The starting design is a 70-residue helical minibinder modelled against a PqqD family protein from Flavobacterium. Every structure and outcome here is computed: prediction, not an assay, decides how each variant fares.

Target: MKFKITVPAGYQVKNYGNDNLDINVILENKEIFFATLFTTNNIKMLLERDESAFFWAHTMVILKDLKKETIKKFVQEAIDSESLEAIFYKIGNLGQTKGYPSKFEKITDFSNKSE

Starting design: MTKEEAKEVLEKIIDETDDPEVQYIALQAKIILTLNPKGSFLRRALKKVQFLKEKGVDKEEIEEFLKNYQ

Structure prediction before any mutation:
Amino acid sequence: MKFKITVPAGYQVKNYGNDNLDINVILENKEIFFATLFTTNNIKMLLERDESAFFWAHTMVILKDLKKETIKKFVQEAIDSESLEAIFYKIGNLGQTKGYPSKFEKITDFSNKSE
Amino acid sequence: MTKEEAKEVLEKIIDETDDPEVQYIALQAKIILTLNPKGSFLRRALKKVQFLKEKGVDKEEIEEFLKNYQ
């Protein structure tokens, strides 16, 4: 199934090895999914900042880095293994959810842009 | 402000703006608060709300939100 990834316009990962990123995955069938991607170094930093013995969240995914190629590979694997709904939170659908174009063709795909 | 009150503020922003980018950002913040009770995720929601302020969304509710979560 074809998919696109979105982030807020103008938003960029500043450090591919130490950052987090909220993404949407939008499927050709118009479904919209949410997850947050982390690197291990970013989680370590967040634990120290919050002085917490643990870190957890819904829809948390740990990647080696936040390069677009890594993100795209992960999302493709989640779709191919029918795991998207187990990993992501479903926000809604195009045409019924504010903040998105109503048509899949109008979505700008973050994962296909070169750095 | 409670987590539920913060979500209501974000819903109001989504309903009142005509800017789809503001709607998108406010929705992401609302989802973060819905899913994640911990302080580190509150900071991520605050970042989204701060980004709204930087884009020129000028509502008293945003300033109150930022005060209560900083």
């Amino acid at each position: 199934m074809k998919f696109k990834i979105t982030v807020p316009a103008g938003y960029q990962v500043k450090n591919y090895g130490n950052d987090n990123l909220d993404i949407n995955v939008i499927l050709e069938n118009k479904e919209i999914f949410f997850a947050t991607l982390f690197t291990t170094n970013n989680i370590k930093m967040l634990l120290e900042r919050d002085e917490s013995a643990f870190f957890w969240a819904h829809t948390m995914v740990i990647l080696k880095d936040l390069k677009k190629e890594t993100i795209k590979k992960f999302v493709q694997e989640a779709i191919d293994s029918e795991s998207l709904e187990a990993i992501f939170y479903k926000i809604g659908n195009l045409g019924q959810t504010k903040g998105y174009p109503s048509k899949f063709e109008k979505i700008t795909d973050f994962s296909n842009k070169s750095e | 402000m409670t987590k539920e009150e913060a979500k209501e503020v974000l819903e109001k922003i989504i309903d009142e703006t005509d800017d789809p980018e503001v709607q998108y950002i406010a929705l992401q913040a609302k989802i973060i608060l819905t899913l994640n009770p911990k302080g580190s995720f509150l900071r991520r929601a605050l970042k989204k709300v701060q980004f709204l302020k930087e884009k020129g969304v000028d509502k008293e509710e945003i300033e109150e939100f930022l005060k209560n979560y900083q």

Residues belong to the binder unless assigned to the target. On helix 2, Y24 hydrogen-bonds to target T6 and lies against target V7, P8 and Y100, while I31 and L35 cover target F34 and Y89. On helix 3, F41 meets target F38, F55, W56 and A57, and both R44 and K48 form salt bridges with target D22. Each variant is compared with the parent, the best design so far.

I31G/L35F is a poorer predicted binder than the starting design. The original helix 2 pair covers target F34, H58, Y89 and I91, whereas the variant cannot be placed with confidence. Glycine removes a hydrophobic side chain and tends to weaken helices, and phenylalanine may crowd the site, so either could be responsible.

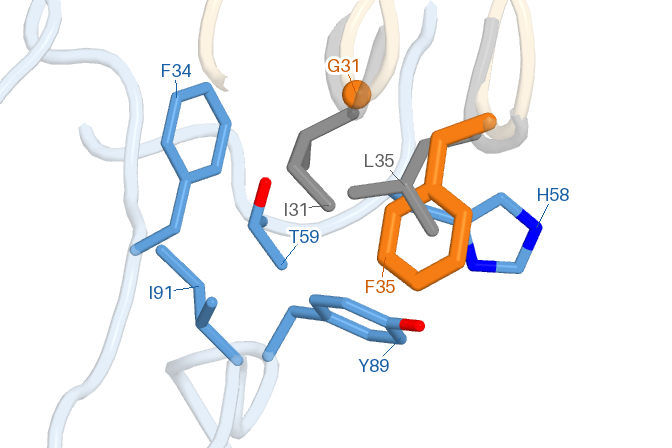
I31G/L35F laid onto the parent's pose near target F34, H58, Y89 and I91, with old side chains gray, new ones orange and target residues blue. Only one of the repeated predictions is pictured each time, with dashes for its possible hydrogen bonds; the text goes by what most predictions agree on, which may be fewer bonds.

L27F/K38S comes out far ahead in the prediction. On helix 2, L27 rests only on target Y100, but F27 also reaches target I91, T97 and G99. In the loop, K38 has no persistent partner, whereas S38 sits against target F54 and W56 and hydrogen-bonds to the W56 backbone. The ring plausibly fills a hollow and the small serine lets the main chains meet, though their shares cannot be separated. Both edits enter the parent, despite the loss of the salt bridge from D15 to target K98.

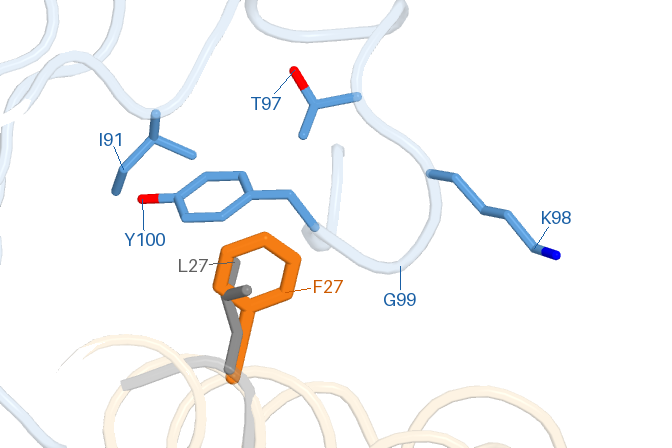
L27F beside target I91, T97, G99 and Y100.

F41Q/R43K, on helix 3, underperforms by a wide margin in silico. F41 lies across target T36, F38, F55 and A57, of which Q41 keeps only A57. K43 loses arginine's salt bridge with target D50 yet stays near the like charge of target R49. Both aromatic packing and charge pairing appear to suffer.

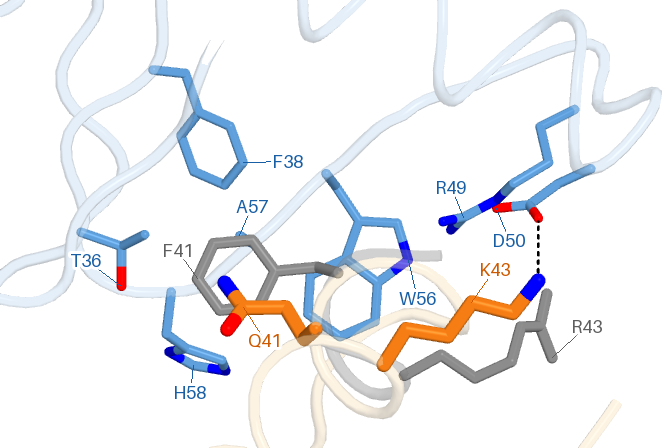
F41Q/R43K with target T36, F38, R49, D50 and A57.

Y24L/F41L is a much poorer predicted binder, with no reliable docking. Leucine cannot make the hydrogen bond from Y24 to target T6, and it offers less surface than either ring. Hydrophobicity alone is probably insufficient at one or both positions.

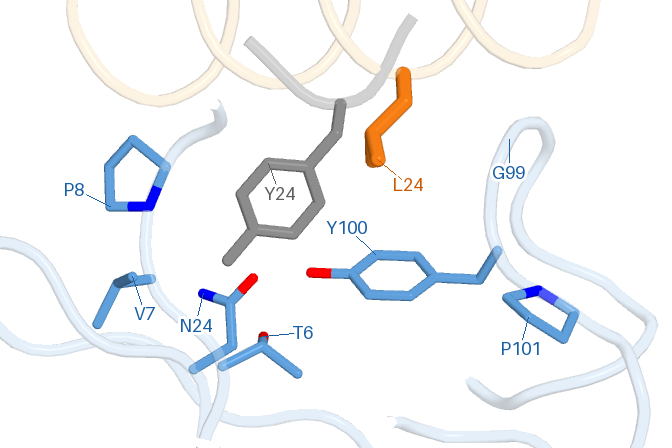
Y24L among target T6, V7, P8, N24 and Y100.

Q23K/R44E falls far behind in the prediction. Position 23 only grazes the target before and after, which points to the charge reversal on helix 3. E44 keeps the hydrogen bond to target N20 and finds a salt bridge with target R49, but gives up arginine's pairing with target D22 and its contact with target F38. The new ion pair seems a poor substitute.

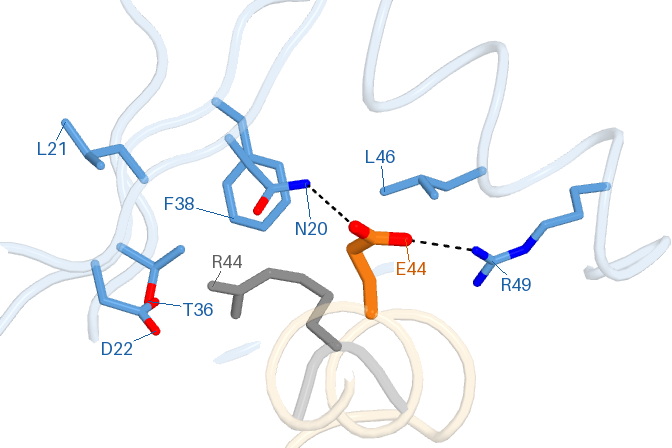
R44E near target N20, D22, F38, L46 and R49.

With E21D/L35A/R44Y, predicted binding is much poorer and the pose becomes uncertain. In the parent, E21 touches target A9, L35 covers target F34 and Y89, and R44 pairs with target D22. Shortening the first two side chains and removing the charge of the third could each contribute.

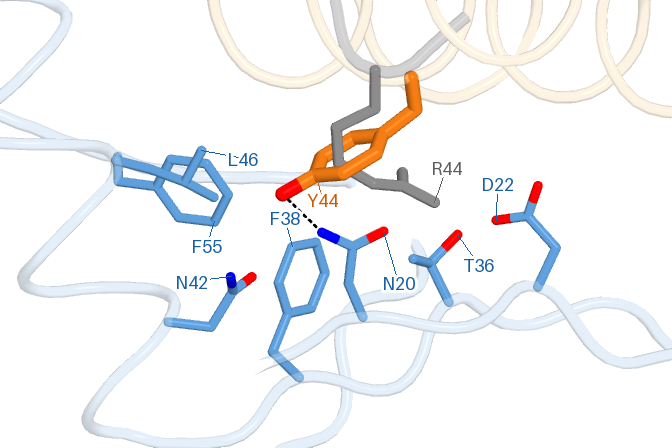
R44Y with target N20, D22, T36 and F38.

P20L/Y24L/S38Y underperforms heavily in silico and yields no dependable complex. P20 is peripheral, just brushing target P101 and K103. The likelier causes are the loss of the Y24 ring and hydroxyl, and a bulky tyrosine where S38 approaches the backbone of target W56.

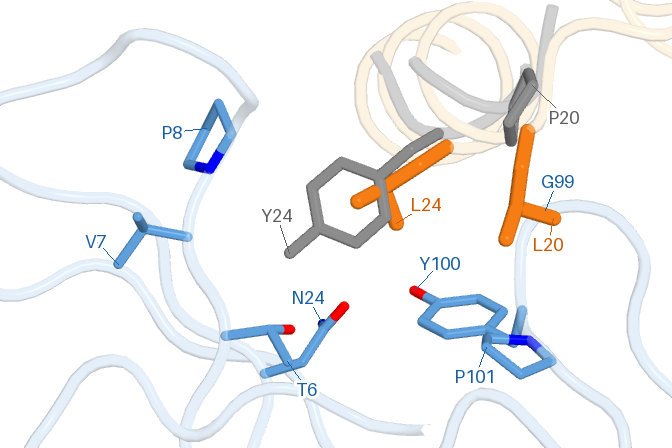
P20L and Y24L near target T6, P8, Y100 and P101.

P37A/K48L comes out behind in the prediction. In the loop, alanine keeps proline's contact with target A57, while on helix 3, L48 loses the salt bridge to target D22 and finds no lasting partner. Y24 also slips from target P101 and I107, and S38 from target F54. A looser loop or the missing charge might explain the decline.

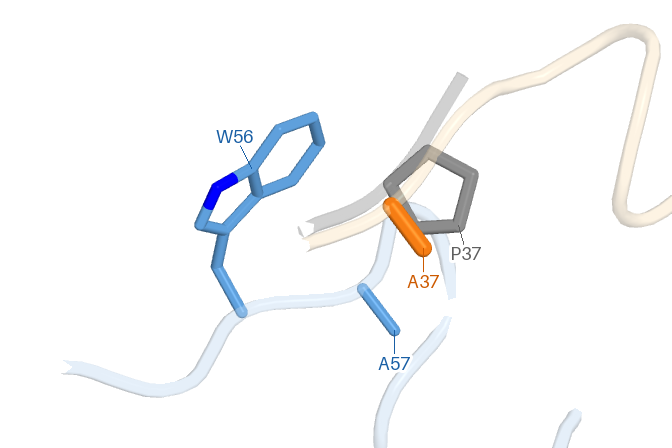
P37A beside target W56 and A57.

A29I/K47A/K48L is a better predicted binder. Position 29 has no regular target contact in either form, and K47A removes only a glancing approach to target D19. This time L48 trades target D22 for target P8, which F51 now also touches, while I32 gains target F34. The salt bridge from K48 is thus dispensable here, but because K48L also appears in the preceding, poorer variant, leucine cannot take the credit alone. The other edits may subtly reposition the helices. All three are carried into the parent.

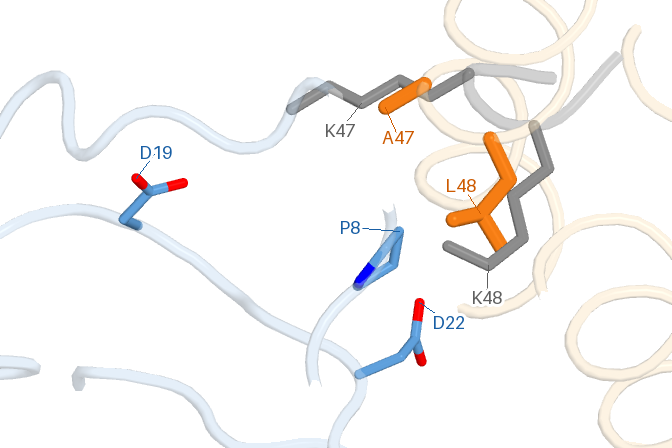
K47A and K48L with target P8, D19 and D22.

For I25F/S38T, the prediction puts the variant far behind and settles on no clear pose. I25 makes only marginal contact with target P8 and A9, while S38 lies close against target F55 and W56. Threonine's branch may disturb that backbone pairing, or the new ring may not fit on helix 2.

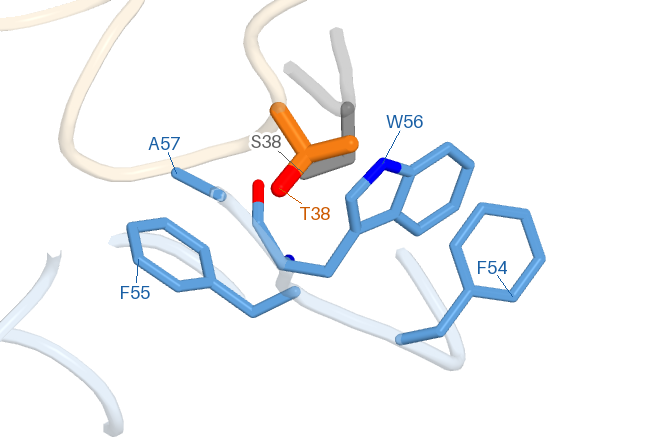
S38T laid onto the parent's pose beside target F54, F55, W56 and A57.

F27Y/F41K is a far poorer predicted binder, and its placement is unresolved. One edit adds a hydroxyl where F27 meets target I91 and Y100, and the other puts a charge where F41 meets target F38 and F55. Burying either polar group is likely to be costly.

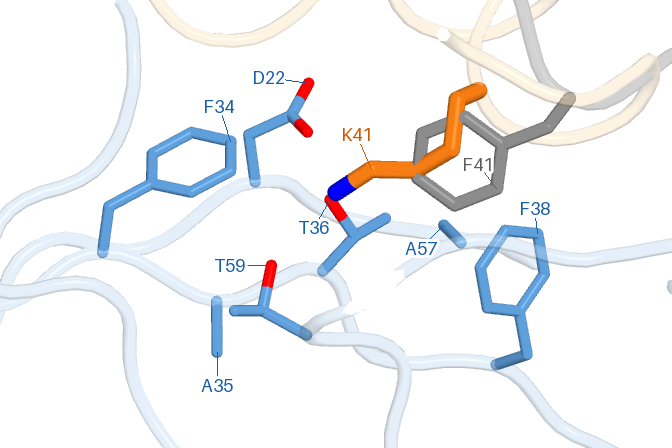
F41K laid onto the parent's pose near target T36, F38 and A57.

Y24W/R43K/E54D strongly underperforms in silico, without a trustworthy binding mode. E54 scarcely reaches target G10, so the other edits are more suspect. Tryptophan is bulkier and lacks the hydroxyl Y24 can offer target T6, and lysine may again miss target D50.

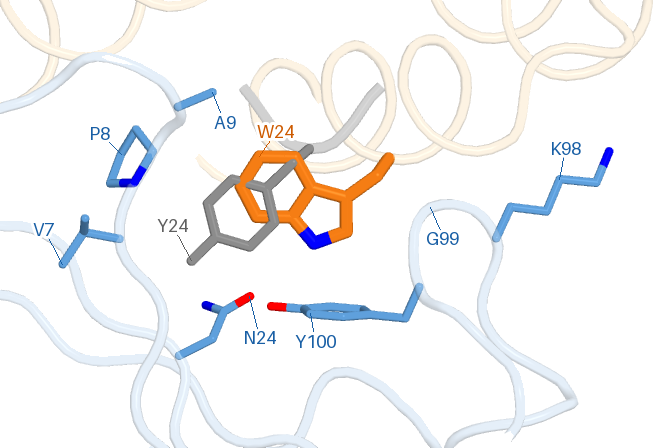
Y24W among target V7, P8, N24 and Y100.

I31M/N36D ends up far behind in the prediction, with no convincing pose. I31 sits against target F34, Y89 and I91, where flexible methionine may fit less snugly. N36 merely skims target W56, so the contacts say little about the added loop charge.

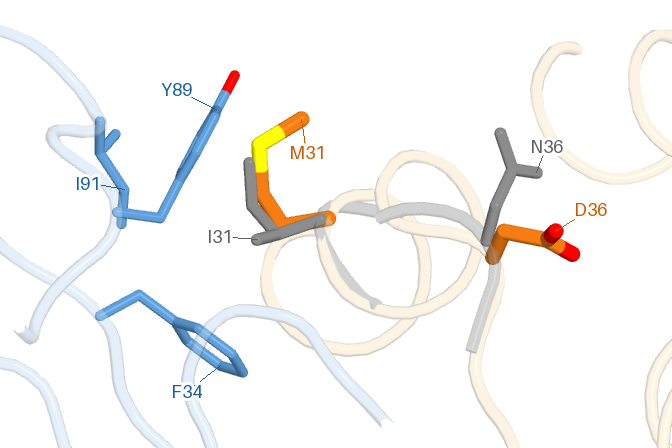
I31M/N36D laid onto the parent's pose with target F34, Y89 and I91.

Q23K/R44K is a much poorer predicted binder and fails to dock confidently. Q23 now rests on target P101, while R44 engages target N20, D22, F38 and L46. Lysine keeps the charge but lacks the flat guanidinium group that may serve these partners together. Q23K also accompanies R44E, however, so its own cost cannot be excluded.

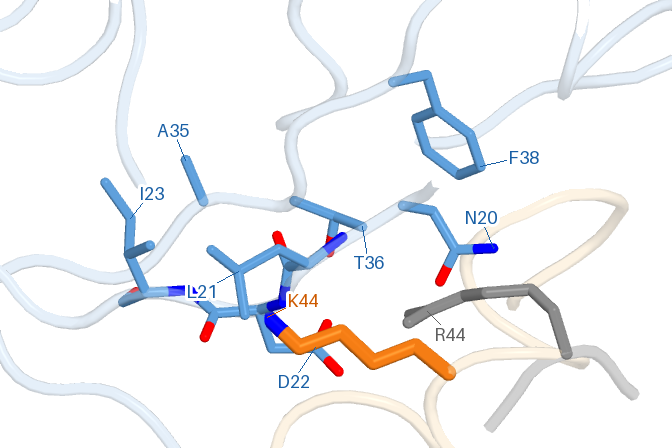
R44K laid onto the parent's pose near target N20, D22, T36 and F38.

F41Y/L48F underperforms greatly in silico. Y41 retains the phenylalanine's partners and adds a hydrogen bond to target T36, and F48 keeps target P8 while reaching target D22. Little is visibly lost beyond the contact of F51 with target G10, so the contacts do not explain the drop.

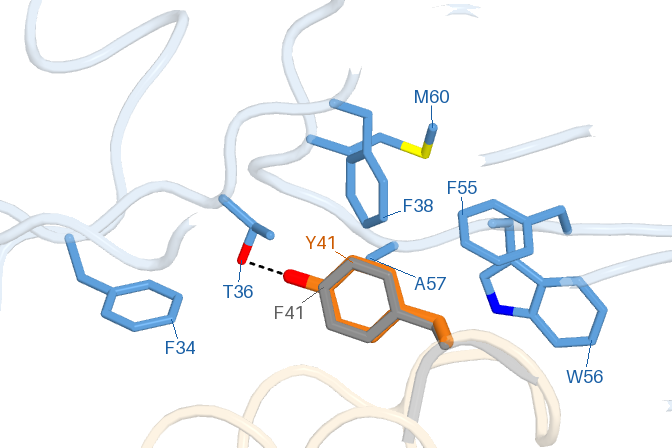
F41Y with target T36, F38, F55 and A57.

Y24I/L48V comes out far behind in the prediction, with its position on the target uncertain. Isoleucine forfeits the hydrogen bonds from Y24 to target T6 and probably much of its packing. Valine is shorter than L48 and may not reach target P8, and both β-branched residues suit helices less well than leucine does.

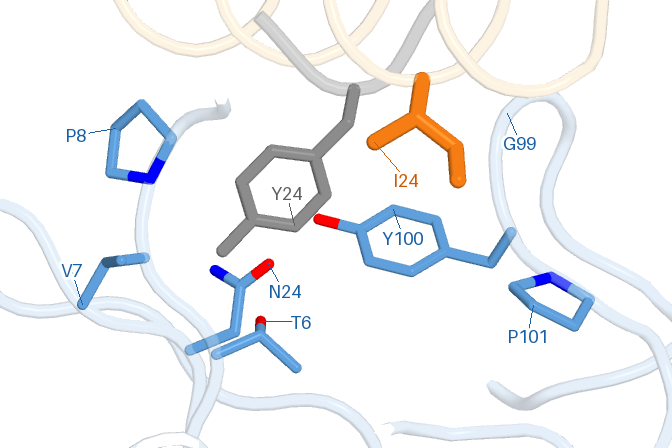
Y24I among target T6, V7, P8, N24 and Y100.

The best design overall is L27F/A29I/K38S/K47A/K48L, a far better predicted binder than the start, with a confidently modelled interface.

Final design: MTKEEAKEVLEKIIDETDDPEVQYIAFQIKIILTLNPSGSFLRRALALVQFLKEKGVDKEEIEEFLKNYQ

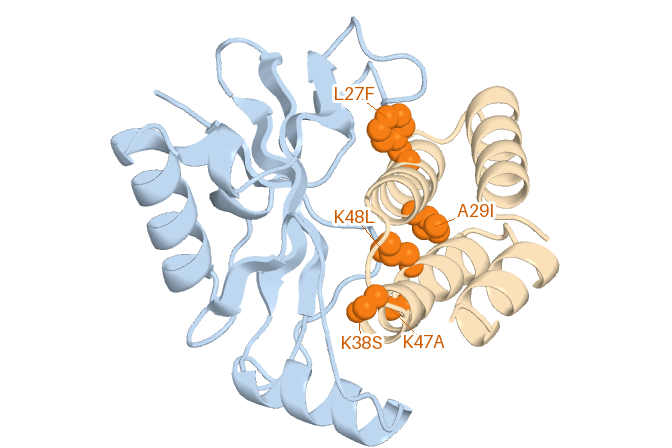
The final complex, with the target pale blue, the binder pale orange and side chains that differ from the start as orange spheres.

Since every variant combines edits, preferences at single positions remain inferences. On helix 2, the predictions favor tyrosine at 24 for target T6 and P8, phenylalanine at 27 for target I91 and Y100, and aliphatic I31 and L35 over target F34 and Y89. In the loop, they favor keeping P37 and a small serine at 38 beside the backbone of target W56. On helix 3, they favor phenylalanine at 41 against target F38 and F55, and arginines at 43 and 44 for target D50 and D22, with leucine at 48 acceptable alongside I29 and A47. They disfavor replacing Y24, adding polarity at 27 or 41, enlarging S38, or exchanging either arginine, even for lysine.